# A nanobody against a GatB/YqeY domain-containing protein

The target is a GatB/YqeY domain-containing protein from the Terrabacteria group, possibly a single domain of it. Its site is mostly helical, with hydrophobic Met40, Ile43, Met47 and Met51 alongside polar Lys61, Asn64, Gln65 and Arg68.

Target sequence: MEKAEQEIKILNEFLPQQLSAEELRVLVQEAVQESGASSMAEIGKVMGALMPKIRGRADGKQANQIVRELLGAE

Starting nanobody: QVQLVESGGGLVQPGGSLRLSCAASGITSDDYDMGWYRQAPGKQRELVARSFSDGGTYYADSVKGRFTISRDNDKSTVYLQMNSLKPEDTAVYYCNIADFSGDDNGVKISWGQGTQVTVSS

A model of the two together, with the target as the first chain:
Amino acid sequence: MEKAEQEIKILNEFLPQQLSAEELRVLVQEAVQESGASSMAEIGKVMGALMPKIRGRADGKQANQIVRELLGAE
Amino acid sequence: QVQLVESGGGLVQPGGSLRLSCAASGITSDDYDMGWYRQAPGKQRELVARSFSDGGTYYADSVKGRFTISRDNDKSTVYLQMNSLKPEDTAVYYCNIADFSGDDNGVKISWGQGTQVTVSS
């Protein structure tokens, strides 16, 4: 019993939890601020700052979509 | 790493058409954005059009309705169809890729060497 519980804990620590859409949006906002990007021309800078924050926890296509929404908004 | 080869530039009269191609090598999935930037002498490089991994597109206001971006994922190639060309479109056109598909810690960004487009009456 104790060994199986420790193995489950270790597996959970190895497998990252998936981000909710709201959590992902927060990280995208942080990446935009960190990169200093202000337009769609700079989307690559945002993605470069963002991907390390979300690796394994979110879909890169979904993240890219949210970045486009933020850079396209005034 | 990722290498880009542009082609299709040239000299054309106002109102004419050109089709640019950008072929990427070293790509392993469809998780990338590719697009075209341009830079005229004495001006800053500007985004012209971009094709996103989900099939979405972006166009600068100055080219909407005249330029069409498309991509062929089987060939990892992006095309820019440029119609109704104006002297103001004269610039070096650069292909750009942001590849976020990798096992790497981030995004691989590459630029092409550029292809000259000249629109002259």

Numbering is sequential along each chain, without an antibody scheme. All structures and binding outcomes here are predictions, with nothing measured. Each candidate carries substitutions in the binder and is compared with the parent, the best design so far.

## CDR2 and the surrounding loops

F52S + Y58D + I109L is strongly disfavored by the calculation. In the parent, binder Phe52 packs against target Met40, Ile43 and Arg68, while Tyr58 rests on target Met40 and Ile109 on target Gly44. The candidate has no reliable pose, so lost aromatic packing is only a plausible cause.

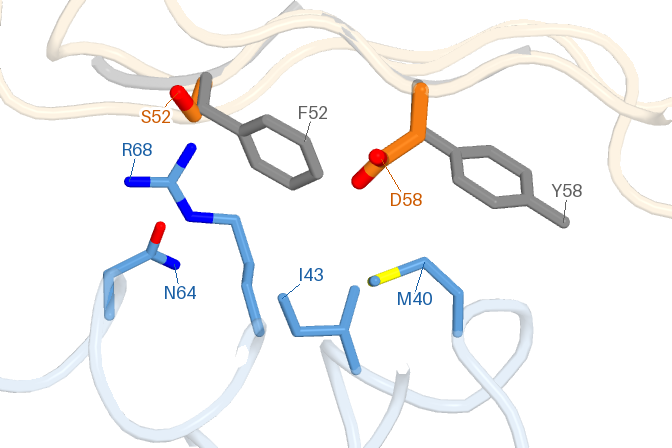
F52S and Y58D overlaid on the parent's pose near Met40, Ile43 and Arg68, with old side chains gray, new ones orange and target residues blue. The close-ups each come from a single predicted structure, whose polar contacts are dashed; the text follows the consensus of the predictions, so the two can differ.

The calculation also heavily disfavors D33G + F52I + F100R, which cannot be placed with confidence. Glycine cannot make binder Asp33's hydrogen bond to target Asn64, and arginine brings charge where Phe100 covers target Met47, Met51, Gly60 and Asn64. Either could hurt, as could losing the ring at 52.

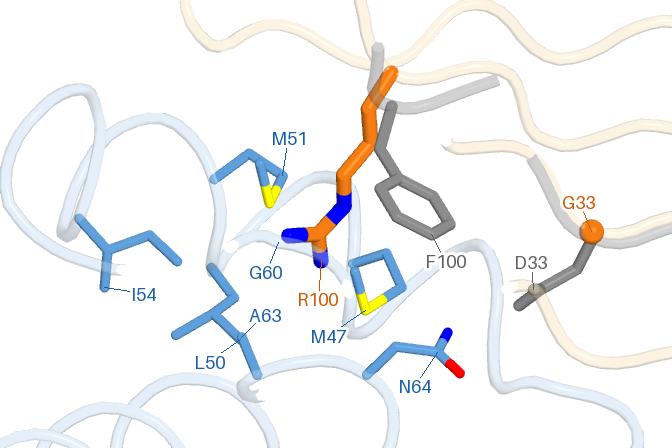
F100R and D33G overlaid on the parent's pose near target Met47, Met51 and Asn64.

G56S + Y58F + D104P is disfavored. In the parent, binder Tyr58 lies on target Met40, while Gly56 and Asp104 only graze target Arg68 and Arg55, respectively. Replacing glycine or adding proline may strain a loop, but the uncertain pose leaves the cause open.

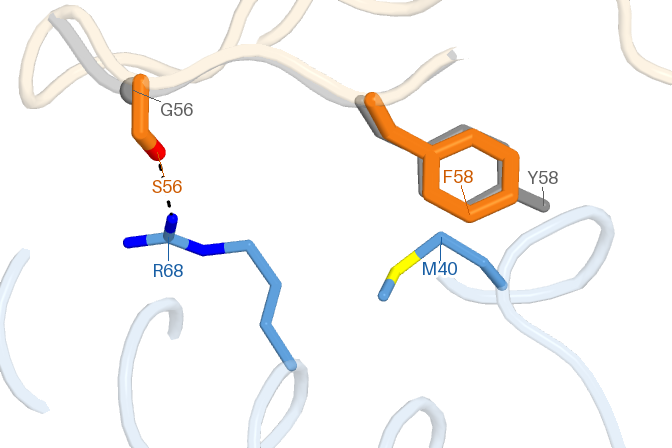
Y58F and G56S beside target Met40 and Arg68.

## The Met47 patch and the Lys61 helix

A98I is favored by the calculation and becomes the parent. Binder Ala98, in CDR3, makes no lasting contact, whereas isoleucine reaches target Ile43, Gly44 and Met47. The larger branched side chain appears to fill empty space over a hydrophobic surface.

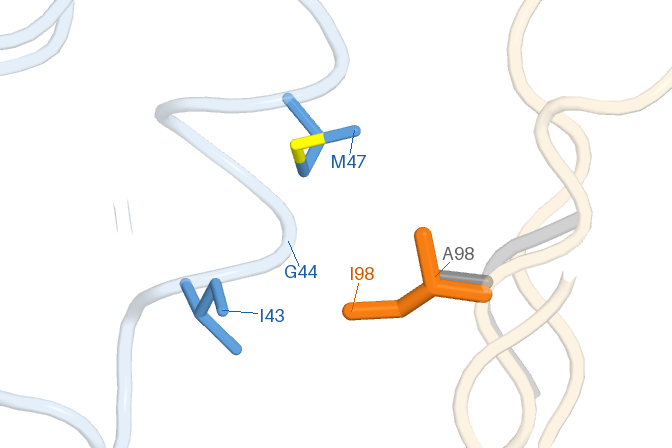
A98I beside target Ile43, Gly44 and Met47.

For S53T + G56F + V107E, the result is strongly unfavorable, with no dependable pose. The parent's Ser53 touches target Lys61, its Gly56 skirts target Arg68, and its Val107 sits on target Met47, Gly48 and Met51. Glutamate on that nonpolar patch is a likely liability, though it is not tested alone.

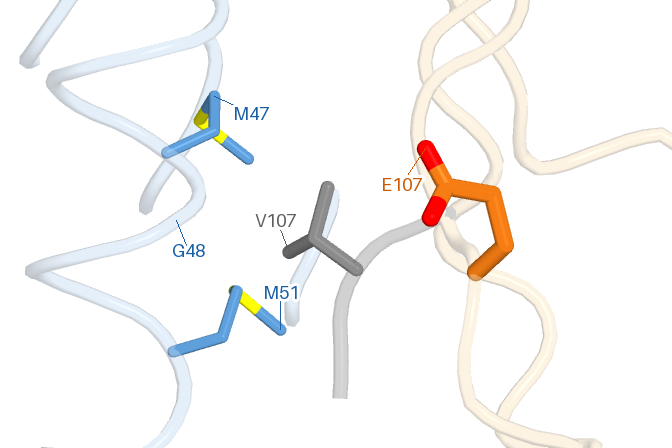
V107E overlaid on the parent's pose near target Met47, Gly48 and Met51.

The calculation favors S53F + D104R + K108I, and all three are carried forward. Where binder Ser53 meets only target Lys61, phenylalanine extends across Lys61, Asn64 and Gln65. Binder Arg104 newly brushes target Arg55, position 108 stays out of steady contact, and Val107 loses its packing on target Gly48.

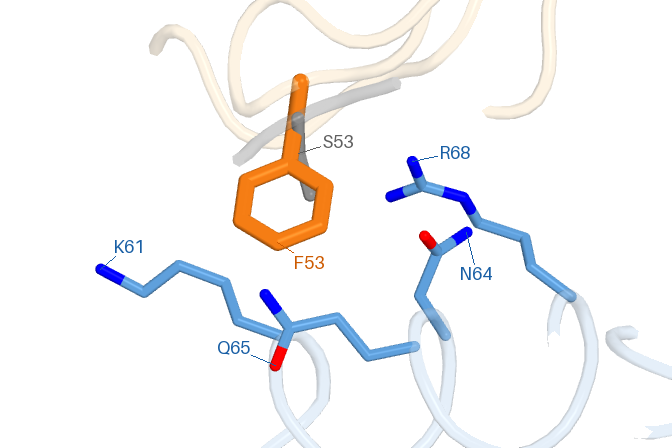
S53F beside target Lys61, Asn64 and Gln65.

The reversal F53S is strongly disfavored. Serine keeps target Lys61 but gives up Asn64 and Gln65, and binder Asp31 also stops packing on Lys61. This isolates Phe53 as important in this parent, probably because a flat ring can lie along the carbon portions of polar side chains.

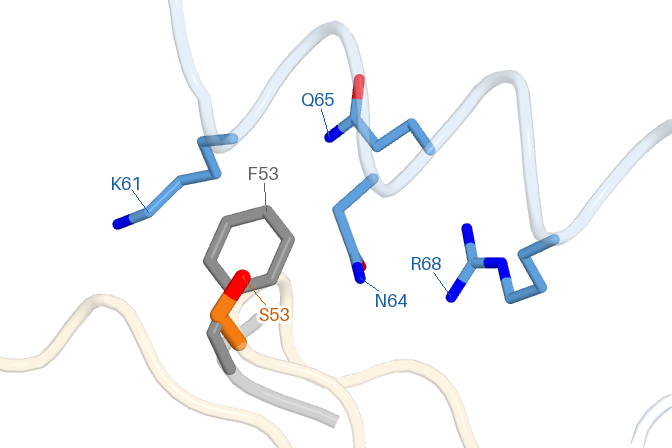
F53S beside target Lys61, Asn64 and Gln65.

F52L + I98L + F100Y is disfavored by a wide margin and yields no trustworthy pose. In the parent, Phe52 covers target Met40 and Arg68, Ile98 covers target Ile43, Gly44 and Met47, and Phe100 covers target Met47, Gly60, Lys61 and Asn64. The substitutions are chemically mild, suggesting that shape or an added hydroxyl matters somewhere among them.

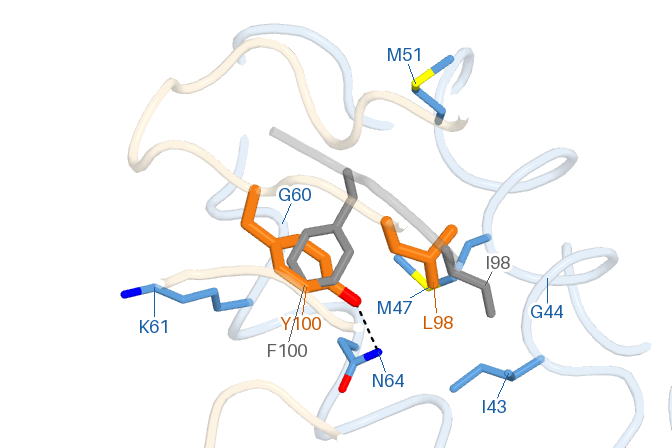
F100Y and I98L near target Ile43, Met47 and Asn64.

## CDR1 and the edges of the site

D31N leaves the calculation essentially unchanged, and the parent stays. Binder residue 31 packs on target Lys61 as either aspartate or asparagine, so its charge seems dispensable in this background.

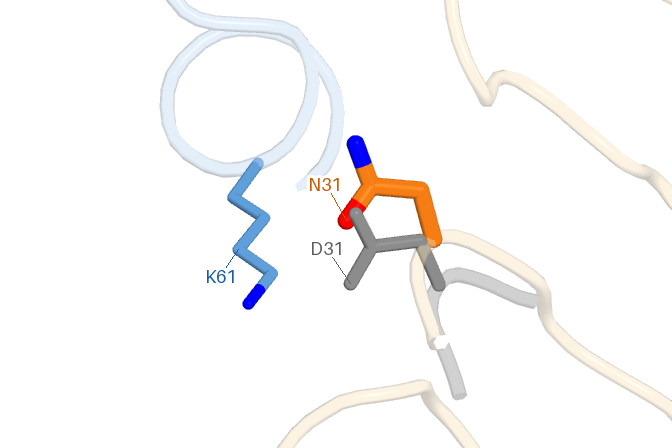
D31N beside target Lys61.

R50S + F53Y + N105D is heavily disfavored, and the pose shifts. The binder loses Arg50's contact with target Ile43 and Asn105's light touch on target Arg55, while Tyr53 retains only target Lys61. Hydrogen bonds from binder Asp33 to target Asn64 and from Asp54 to target Gln65 disappear, as does Ile98's packing on target Ile43. Binder Arg104 gains hydrogen bonds to target Gln18 and Gly56, apparently too little compensation, and Asp103 nears the like-charged target Asp59.

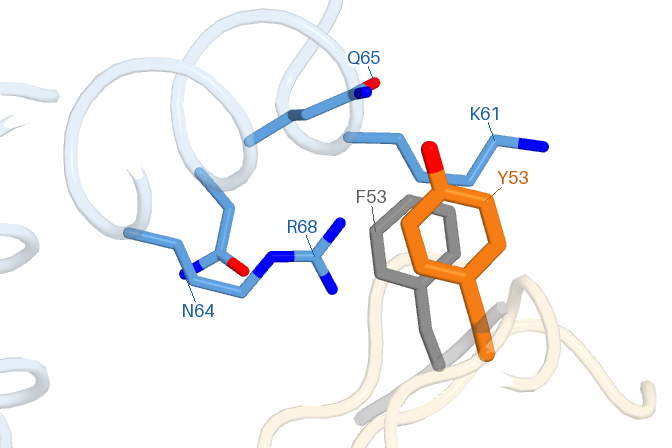
F53Y beside target Lys61, Asn64 and Gln65.

The calculation disfavors G56L + Y58D + N105Y. Binder Leu56 only skims target Arg68, as glycine does, and Tyr105 trades a faint contact with target Arg55 for faint ones with Met51 and Pro52. Binder Asp58 and Leu47 both lose packing on target Met40, and Asp54's hydrogen bond to target Gln65 breaks. The added bulk seems to buy little.

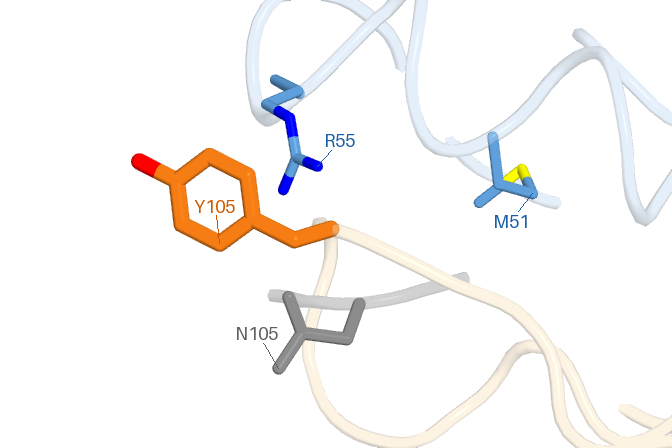
N105Y near target Met51 and Arg55.

## CDR3 and its neighbors across the interface

D33N + R50W + F100L is strongly disfavored, with no credible pose. It alters the binder's hydrogen-bond partner for target Asn64, enlarges the residue against target Ile43, and removes the ring over target Met47 and Gly60. Their separate effects cannot be read.

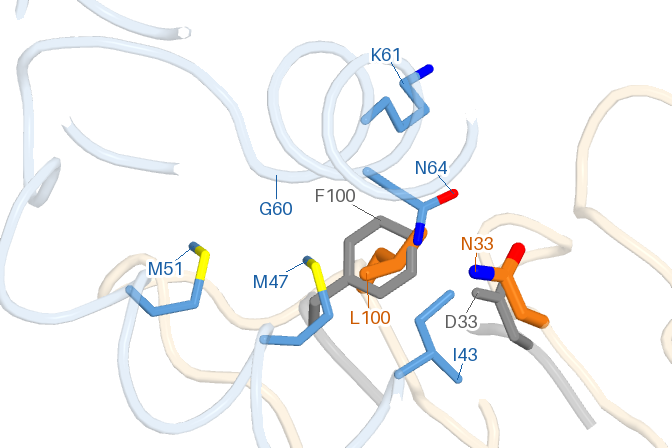
F100L and D33N near target Met47, Gly60 and Asn64.

The calculation weighs heavily against F52W + V107F + I109P. Binder Trp52 adds target Ile43 to Met40 and Arg68, and Phe107 spreads beyond target Met47 to Met51, Ile54 and Gly60. However, Pro109 hardly reaches target Gly44, where isoleucine packs, and binder Ile98 loses Gly44 too. Close fit against this glycine may matter more than the added contacts.

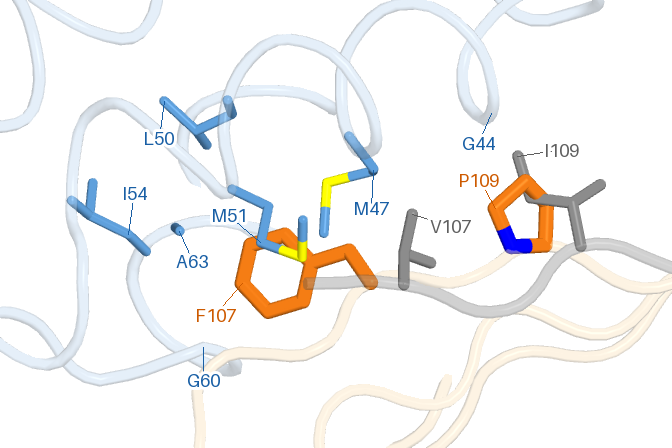
V107F and I109P near target Gly44, Met47 and Met51.

F100E alone is strongly disfavored. Glutamate still packs on target Lys61 and Asn64 and gains a hydrogen bond to Asn64, but it abandons Met47 and Gly60. Binder Ile98 also loses target Met47. A polar bond apparently cannot replace the ring's hydrophobic coverage.

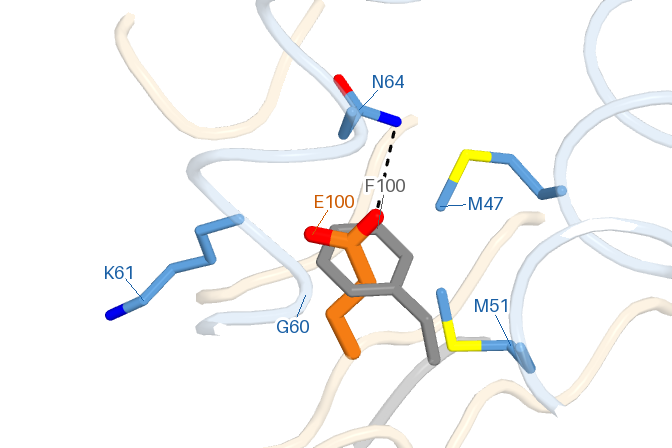
F100E near target Met47, Lys61 and Asn64.

R50M + F100W + N105G is favored by the calculation and becomes the parent. Binder Trp100 keeps phenylalanine's contacts and adds target Met51. Met50 touches target Ile43 more lightly than arginine does, and Gly105 grazes target Met51 and Pro52 as well as Arg55. Binder Val107 regains target Gly48, and Asp30 forms a salt bridge with target Lys61 as Asp31's packing there fades. The larger ring is a plausible contributor, but credit belongs to the set.

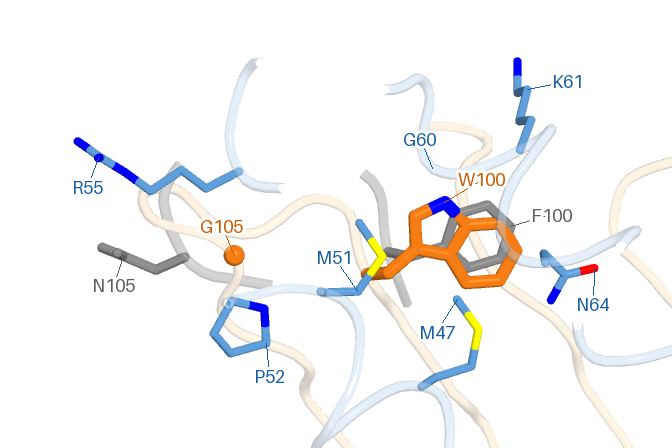
F100W and N105G near target Met47, Met51 and Arg55.

With Y58D, the calculation is about level, so Tyr58 is kept. Aspartate packs on target Met40 as tyrosine does. This suggests that the earlier candidates containing Y58D suffer from their other substitutions, although their parents differ.

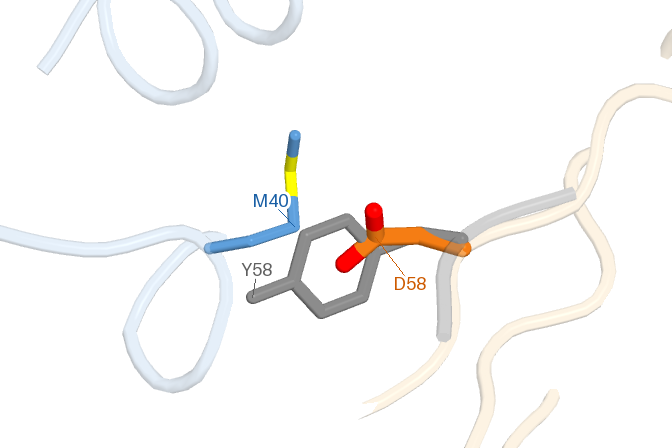
Y58D beside target Met40.

## What the target wants

The best design carries R50M + S53F + A98I + F100W + D104R + N105G + K108I. The calculation strongly favors it over the start, and its predicted interface is confident.

Final nanobody: QVQLVESGGGLVQPGGSLRLSCAASGITSDDYDMGWYRQAPGKQRELVAMSFFDGGTYYADSVKGRFTISRDNDKSTVYLQMNSLKPEDTAVYYCNIIDWSGDRGGVIISWGQGTQVTVSS

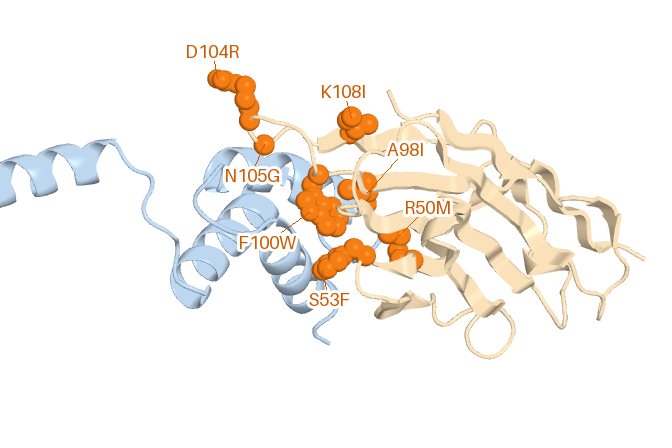
The final complex, with the target pale blue, the binder pale orange and side chains that differ from the start as orange spheres.

The predictions favor hydrophobic coverage of the target from Ile43 to Met51: isoleucine at binder position 98 and a large aromatic at 100, flanked by Val107 and Ile109. They also favor phenylalanine at 53, lying across target Lys61, Asn64 and Gln65. Single substitutions support positions 53, 98 and 100 most directly.

The best model also retains binder Phe52 on target Met40 and Arg68, and framework Tyr37 and Leu47 around target Ala41. Binder aspartates supply polar contacts: 30 and 31 with target Lys61, 33 with Asn64, and 54 with Gln65 and Arg68. Positions 31 and 58 each tolerate the one substitution tested alone.

The predictions argue most clearly against charge at 100 and a small residue at 53. Replacing Phe52, Asp33, Gly56, Val107 or Ile109 is disfavored only in combinations, so those cautions are less certain.